# Changing a nanobody against a DUF2267 protein, residue by residue

The target was a DUF2267 domain-containing protein from Candidatus Saccharibacteria.

Target sequence: MFEITDEFLKQAGFGSLPADKKEQMREDVANSVQDKITRKLLLAVGEAKLDEFMKLLDGDDVSAVLNWCANNGVNLTEIVQTSMNETMIELQKLYNDALNMMRG

Starting nanobody, numbered sequentially along the chain: EVQLVESGGGLVQPGGSLRLSCAASGVTSGFKKMGWFRQAPGKGREFVATHLILDRLSRTNYADSVKGRFTISRDNAGNSVYLQMNSLRAEDTAVYYCLFVEVDLGGGGDPEDYWGQGTQVTVSS

Predicted structure:
């Protein structure tokens, strides 16, 4: 659903990391985005339809899942985009906080 | 464009074990299905095992004929899928095909099926 690119890391303030640390950061950032996507997905499905949704996943039919999401107001593309944007903001804050510590 | 590389097939005696691997490159989605189908000579392609993955949510499905003997697994990134085959029997002889179904959420939303070239599994004395 998404990729943590070198450009993404650069925009967040982490473009100058050594290669090994950049790859570790990429993995950590991807996990953070995935955590946000999972939470937003479950919230969008909602408690009342969660059992129905989980049974739908058991049916092993990708098209059925997509149709269900469309019919129930679950916008997967928007959830991914929002999760990426929130993570970018969090990373930029982390970078700025680190800069303030070095100046202070 | 998804590219699939299968490996791990071979000749094995009844009761033996094999582990199939399928590596995908070009995979961009956390919403996908991946798994294994097989085709014995003169028969149609038969479902073996799949993971349906929606981000960190996943479901695993097995054909009744392989439950308890085969285990599907994946790497954490979901770019590789594996099939551990234990207690192999003559009826497991088939060409095993890796399947990836990918959803391009940015590109219009229809799922696309990608099949590997197949790897031969032969269970014979």
């Amino acid at each position: 659903m998404f990729e943590i690119t070198d450009e993404f890391l650069k925009q967040a303030g982490f473009g100058s990391l050594p290669a090994d640390k950049k790859e570790q950061m990429r993995e950590d950032v991807a996990n953070s985005v995935q955590d946000k996507i999972t939470r937003k997905l479950l919230l969008a499905v909602g408690e009342a339809k969660l059992d129905e949704f989980m049974k739908l996943l058991d049916g092993d039919d990708v098209s059925a899942v997509l149709n269900w999401c469309a019919n129930n107001g679950v916008n997967l593309t928007e959830i991914v985009q929002t999760s990426m944007n929130e993570t970018m903001i969090e990373l930029q804050k982390l970078y700025n906080d680190a800069l303030n510590m070095m100046r202070g | 464009e998804v590219q699939l590389v299968e490996s791990g097939g071979g000749l094995v005696q009844p009761g033996g074990s094999l582990r199939l691997s399928c590596a995908a490159s070009g995979v961009t989605s956390g919403f996908k299905k991946m798994g294994w189908f097989r085709q014995a000579p003169g028969k149609g392609r038969e479902f073996v095992a799949t993971h349906l993955i929606l981000d960190r949510l996943s479901r695993t499905n097995y054909a009744d004929s392989v439950k308890g003997r085969f285990t599907i697994s994946r790497d954490n990134a979901g770019n590789s899928v594996y099939l551990q085959m234990n207690s192999l029997r003559a009826e497991d002889t088939a060409v095993y095909y890796c399947l990836f179904v990918e959803v391009d959420l940015g590109g219009g939303g229809d799922p696309e099926d990608y099949w590997g070239q197949g790897t031969q599994v032969t269970v014979s004395s």

All structures and outcomes here were computed rather than measured, and real binding may differ.

## Lysine 32 to tyrosine

The starting nanobody served as the template, meaning the best design so far. Its Lys32, in the CDR1 loop, had no consistent target contact. According to the prediction, the tyrosine variant bound far worse. It could not be placed reliably on the target, and the contacts did not explain why.

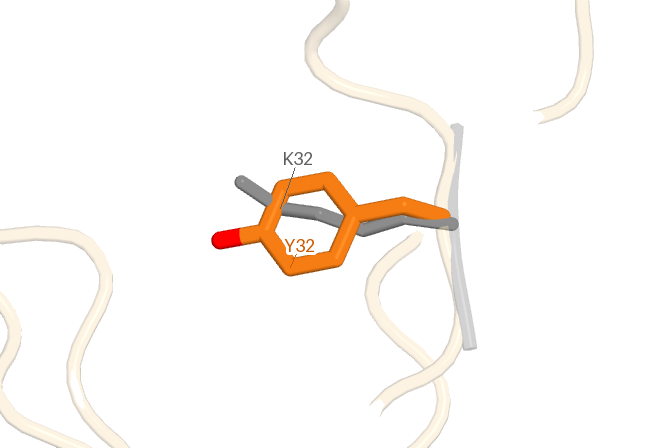
Lysine 32 (gray) to tyrosine (orange), overlaid on the template's pose; target residues, blue in other close-ups, are too distant to appear. Only one of the repeated predictions is pictured each time, with dashes for its possible hydrogen bonds; the description keeps to bonds found in a majority of the models.

## Arginine 56 to glycine

In CDR2, Arg56 hydrogen-bonded to the target's Gln34 and Asn31 backbone and formed a salt bridge with Asp35. After the change to glycine, the binder showed a loss in predicted affinity. Only a backbone hydrogen bond to target Thr38 served this position, probably too little to replace arginine's polar network.

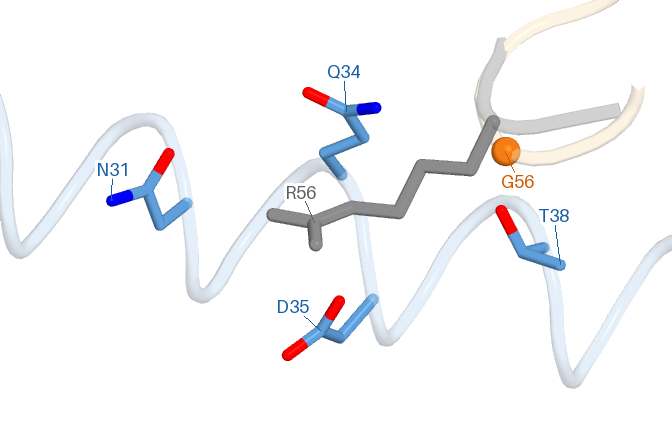
Arginine 56 to glycine, with target Asn31, Gln34, Asp35 and Thr38.

## Threonine 28 to serine

Thr28, in CDR1, only grazed the target's Met1 and Phe2. With serine there, the binder was predicted to bind better, and this variant became the template. Ser28 hydrogen-bonded to the Met1 backbone, while binder Arg56 and Leu57 gained packing. Shedding threonine's methyl group may have let the hydroxyl approach more easily.

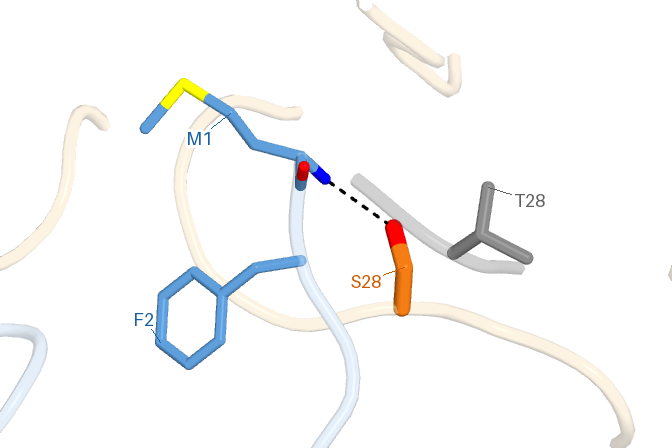
Threonine 28 to serine, beside target Met1 and Phe2.

## Aspartate 55 to phenylalanine

Asp55, in CDR2, lay against target Gln34 and Ile37. Phenylalanine left the modelled hold tighter, and the change was carried forward. The ring met target Phe2, Ile37 and Val80, a nonpolar patch that presumably suited it better than a charged carboxylate. The gain came although binder Ser29 and Val103 lost backbone hydrogen bonds to the target's N-terminus.

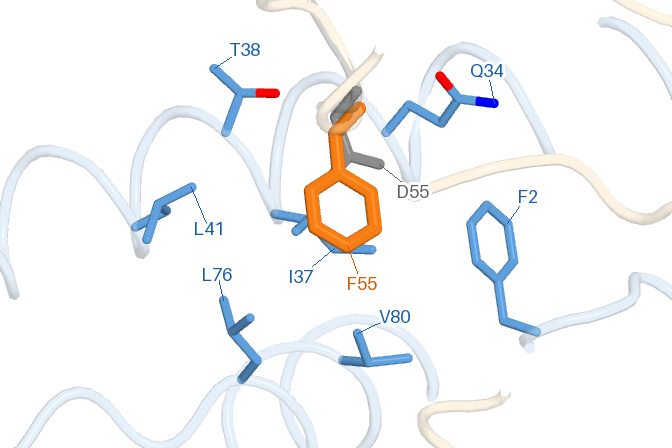
Aspartate 55 to phenylalanine, among target Phe2, Gln34, Ile37 and Val80.

## Glycine 106 to leucine

Gly106, in CDR3, hardly reached target Met1. The change to leucine left predicted affinity about the same, so the template stayed. Leucine touched target Phe2, Val80 and Gln81, a reminder that added contact need not improve a design.

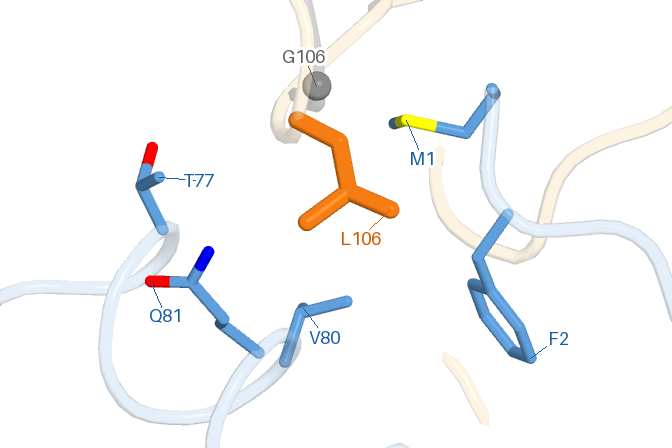
Glycine 106 to leucine, near target Met1, Phe2, Val80 and Gln81.

## Leucine 52 to phenylalanine

Leu52, in CDR2, rested on the target's Leu57. The phenylalanine variant was predicted to bind much like the template and was not kept. Its ring also reached target Asp60, Val62 and Val65, but binder Lys33 lost its salt bridge to Asp60, perhaps cancelling the benefit.

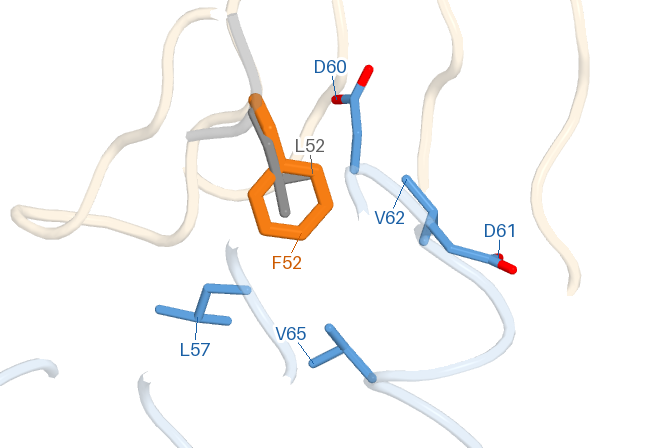
Leucine 52 to phenylalanine, with target Leu57, Asp60, Val62 and Val65.

## Lysine 33 to tyrosine

Lys33, in CDR1, held target Asp60 through a salt bridge and a hydrogen bond to its backbone. After the change to tyrosine, computed affinity fell steeply. The ring lay against target Asp60 and Val62 but made neither bond, suggesting that packing could not replace charge pairing here.

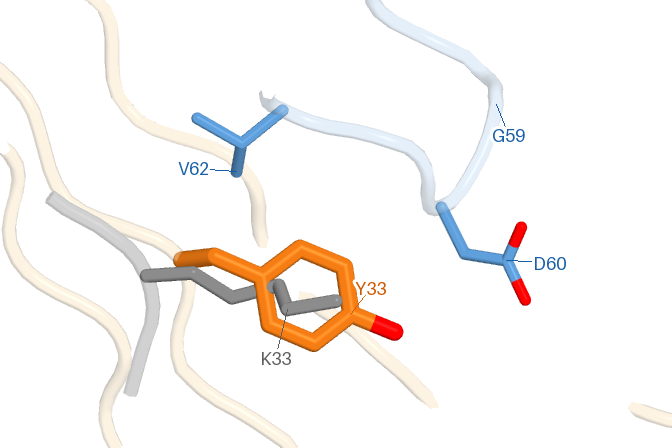
Lysine 33 to tyrosine, beside target Gly59, Asp60 and Val62.

## Phenylalanine 55 to tyrosine

The template's Phe55 sat against target Phe2, Ile37 and Val80. With tyrosine instead, the binder was expected to bind about equally well, and phenylalanine stayed. Tyrosine kept the Phe2 and Ile37 contacts and exchanged Val80 for a hydrogen bond to the target's Met1 backbone, apparently an even trade.

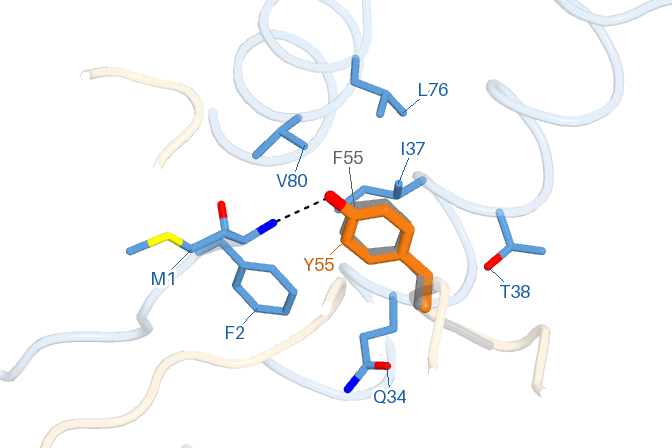
Phenylalanine 55 to tyrosine, among target Met1, Phe2, Ile37 and Val80.

## Leucine 54 to tyrosine

Leu54, in CDR2, nestled against the target's helical residues Leu41 and Phe53. Tyrosine left the predicted hold far looser. It contacted target Leu57 and Val65 instead, and binder Leu52 lost its contact with that leucine. The larger, more polar side chain probably did not fit the original niche.

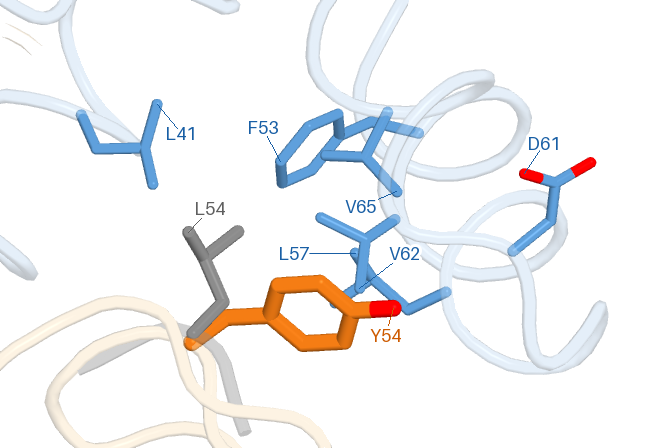
Leucine 54 to tyrosine, with target Leu41, Phe53, Leu57 and Val65.

## Arginine 59 to methionine

Arg59, in CDR2, lay along target Leu57 and Asp58, forming a salt bridge with the latter. The change to methionine severely compromised predicted affinity. No dependable binding arrangement emerged. Methionine is long and flexible but uncharged, so the missing salt bridge was a plausible cause.

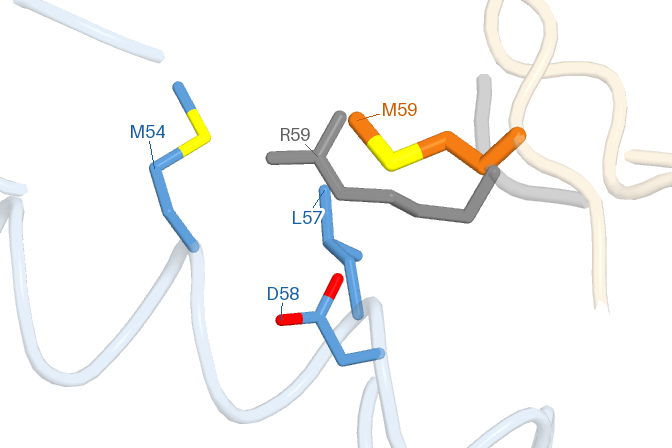
Arginine 59 to methionine, overlaid on the template's pose, near target Met54, Leu57 and Asp58.

## Lysine 33 to arginine

Binder Lys33, the partner of target Asp60, was next changed to arginine. In the prediction, this variant bound about as well as the template, which kept lysine. Arginine preserved both the salt bridge and the hydrogen bond. Set beside the tyrosine result, this suggested that positive charge mattered more than exact shape.

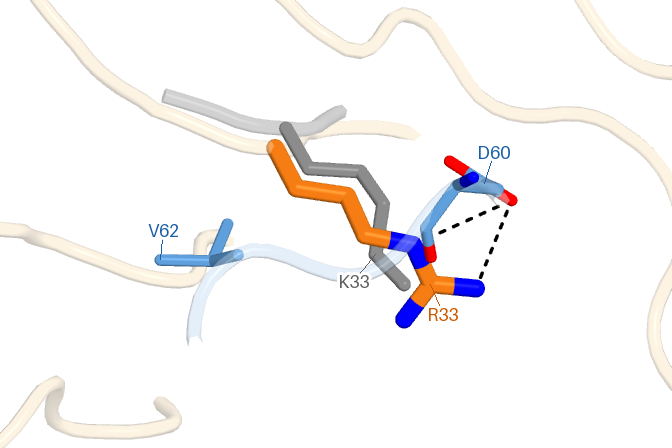
Lysine 33 to arginine, with target Asp60 and Val62.

## Proline 111 to methionine

Pro111, in CDR3, touched target Val62 and Leu66. After the change to methionine, computed affinity was roughly level with the template's, and proline stayed. Methionine contacted target Val62 and Ser63, so proline's rigid ring seemed dispensable.

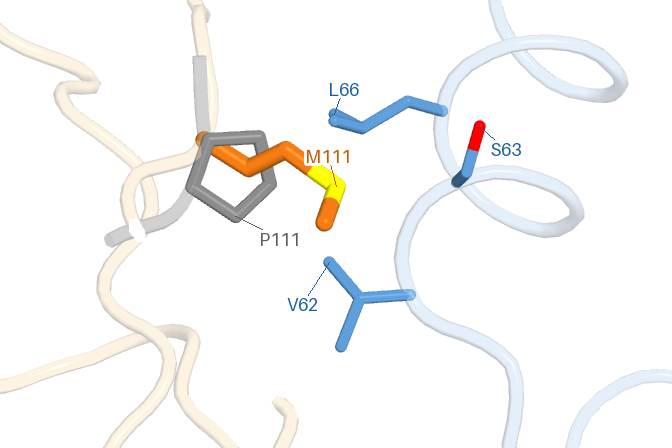
Proline 111 to methionine, beside target Val62, Ser63 and Leu66.

## Phenylalanine 55 to leucine

Binder Phe55 covered target Phe2, Ile37 and Val80. With leucine in its place, the binder was predicted to bind worse. Leucine met target Met1, Gln34, Ile37 and Thr38 but missed Phe2 and Val80, and binder Phe31, Arg56 and Leu57 lost some packing. Since tyrosine was tolerated, an aromatic ring's reach probably mattered beyond hydrophobicity alone.

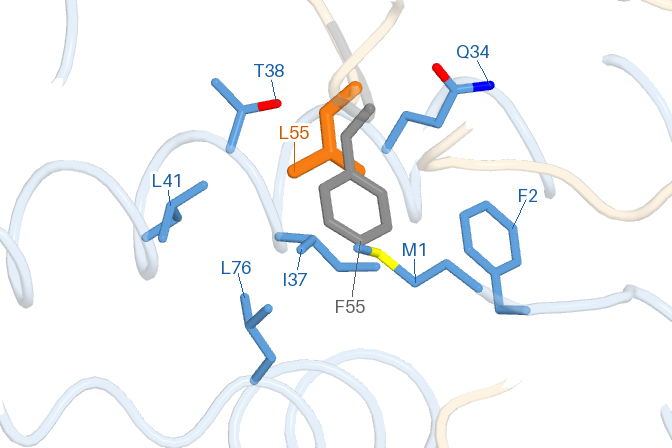
Phenylalanine 55 to leucine, among target Met1, Phe2, Gln34, Ile37 and Thr38.

## Leucine 57 to glutamine

The binder's Leu57, in CDR2, pressed against the target's Thr38, Met54 and Leu57. Glutamine left the modelled hold much looser, and the variant had no reliable position on the target. A polar amide likely gained too little on this mostly nonpolar surface to repay losing its surrounding water.

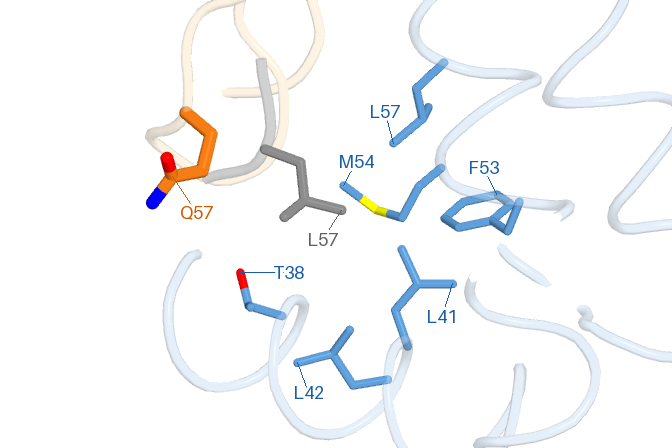
Leucine 57 to glutamine, with target Thr38, Met54 and Leu57.

## Leucine 52 to glutamine

Binder Leu52 also leaned on target Leu57. Changing it to glutamine sharply reduced predicted affinity, leaving the geometry of the complex uncertain. Given that phenylalanine was tolerated, this position appeared to accept extra bulk more readily than polarity.

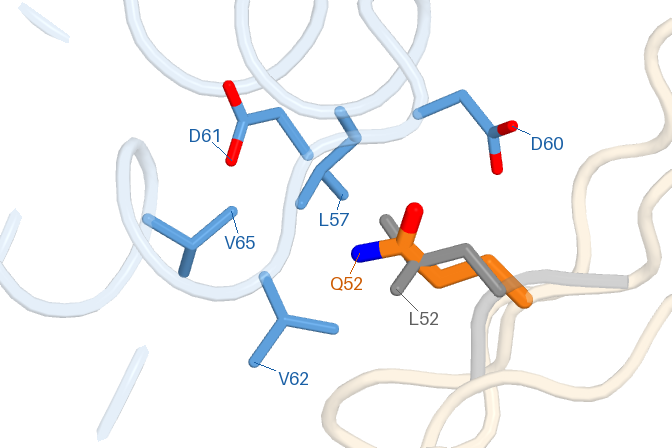
Leucine 52 to glutamine, overlaid on the template's pose, near target Leu57, Asp60 and Val62.

## Arginine 59 to phenylalanine

Binder Arg59 touched target Leu57 and paired with Asp58. According to the prediction, the phenylalanine variant bound far worse than the template. Its placement was too uncertain to assign contacts. Like methionine, phenylalanine offered bulk without charge, again pointing to the salt bridge.

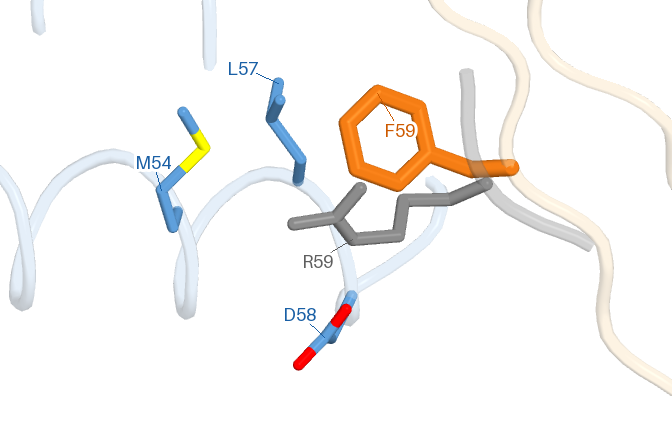
Arginine 59 to phenylalanine, overlaid on the template's pose, beside target Met54, Leu57 and Asp58.

## Leucine 105 to tyrosine

Leu105, in CDR3, touched target Leu76, and its backbone hydrogen-bonded to Thr77. After the change to tyrosine, expected affinity was about unchanged, and leucine stayed. The ring lay on target Met1 instead, while the backbone bond survived, which may explain the tolerance.

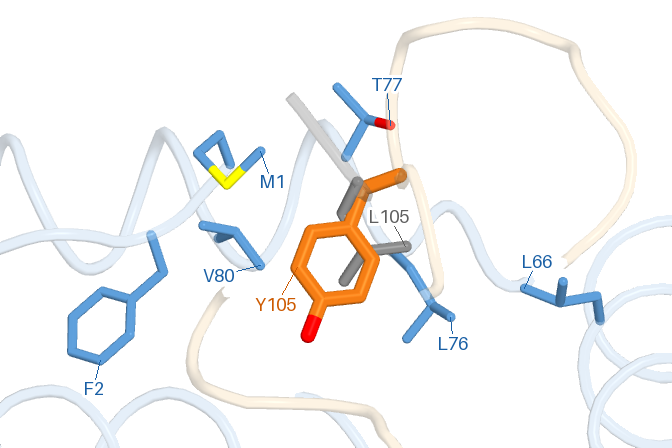
Leucine 105 to tyrosine, with target Met1, Leu76 and Thr77.

## The final design and what the target wants

The best design carried threonine 28 to serine and aspartate 55 to phenylalanine. It was predicted to bind far better than the starting nanobody, with a confidently modelled interface.

Final sequence: EVQLVESGGGLVQPGGSLRLSCAASGVSSGFKKMGWFRQAPGKGREFVATHLILFRLSRTNYADSVKGRFTISRDNAGNSVYLQMNSLRAEDTAVYYCLFVEVDLGGGGDPEDYWGQGTQVTVSS

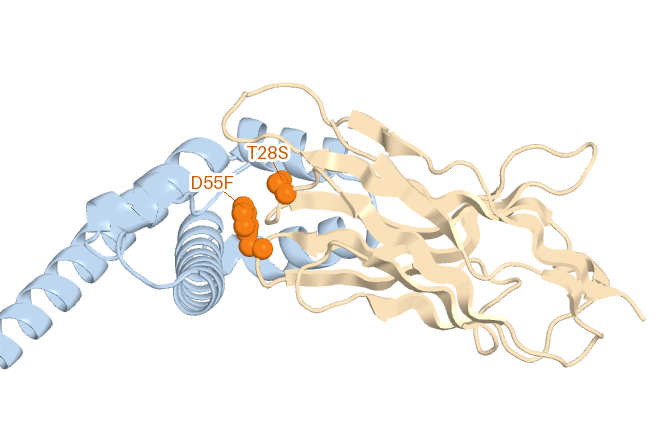
The final complex, with the target pale blue, the binder pale orange, and the changed side chains, Ser28 and Phe55, as orange spheres.

The predictions favored a hydrophobic CDR2 face. It had an aromatic ring at binder position 55 against target Phe2 and Ile37, leucine at 54 against Leu41 and Phe53, and nonpolar side chains at 52 and 57 around target Leu57. Binder Phe31 covered target Val62, Val65, Leu66 and Leu76, although its importance was never tested.

They also favored positive charges facing the target's aspartates: binder Lys33 or Arg33 for Asp60, Arg56 for Asp35, and Arg59 for Asp58. Serine was preferred to threonine at binder position 28, while CDR3 positions 105, 106 and 111 accepted larger side chains without benefit.

The changes to avoid in the binder, by these predictions, were removing those positive charges, putting glutamine at 52 or 57, placing tyrosine at 32 or 54, and giving up the ring at 55.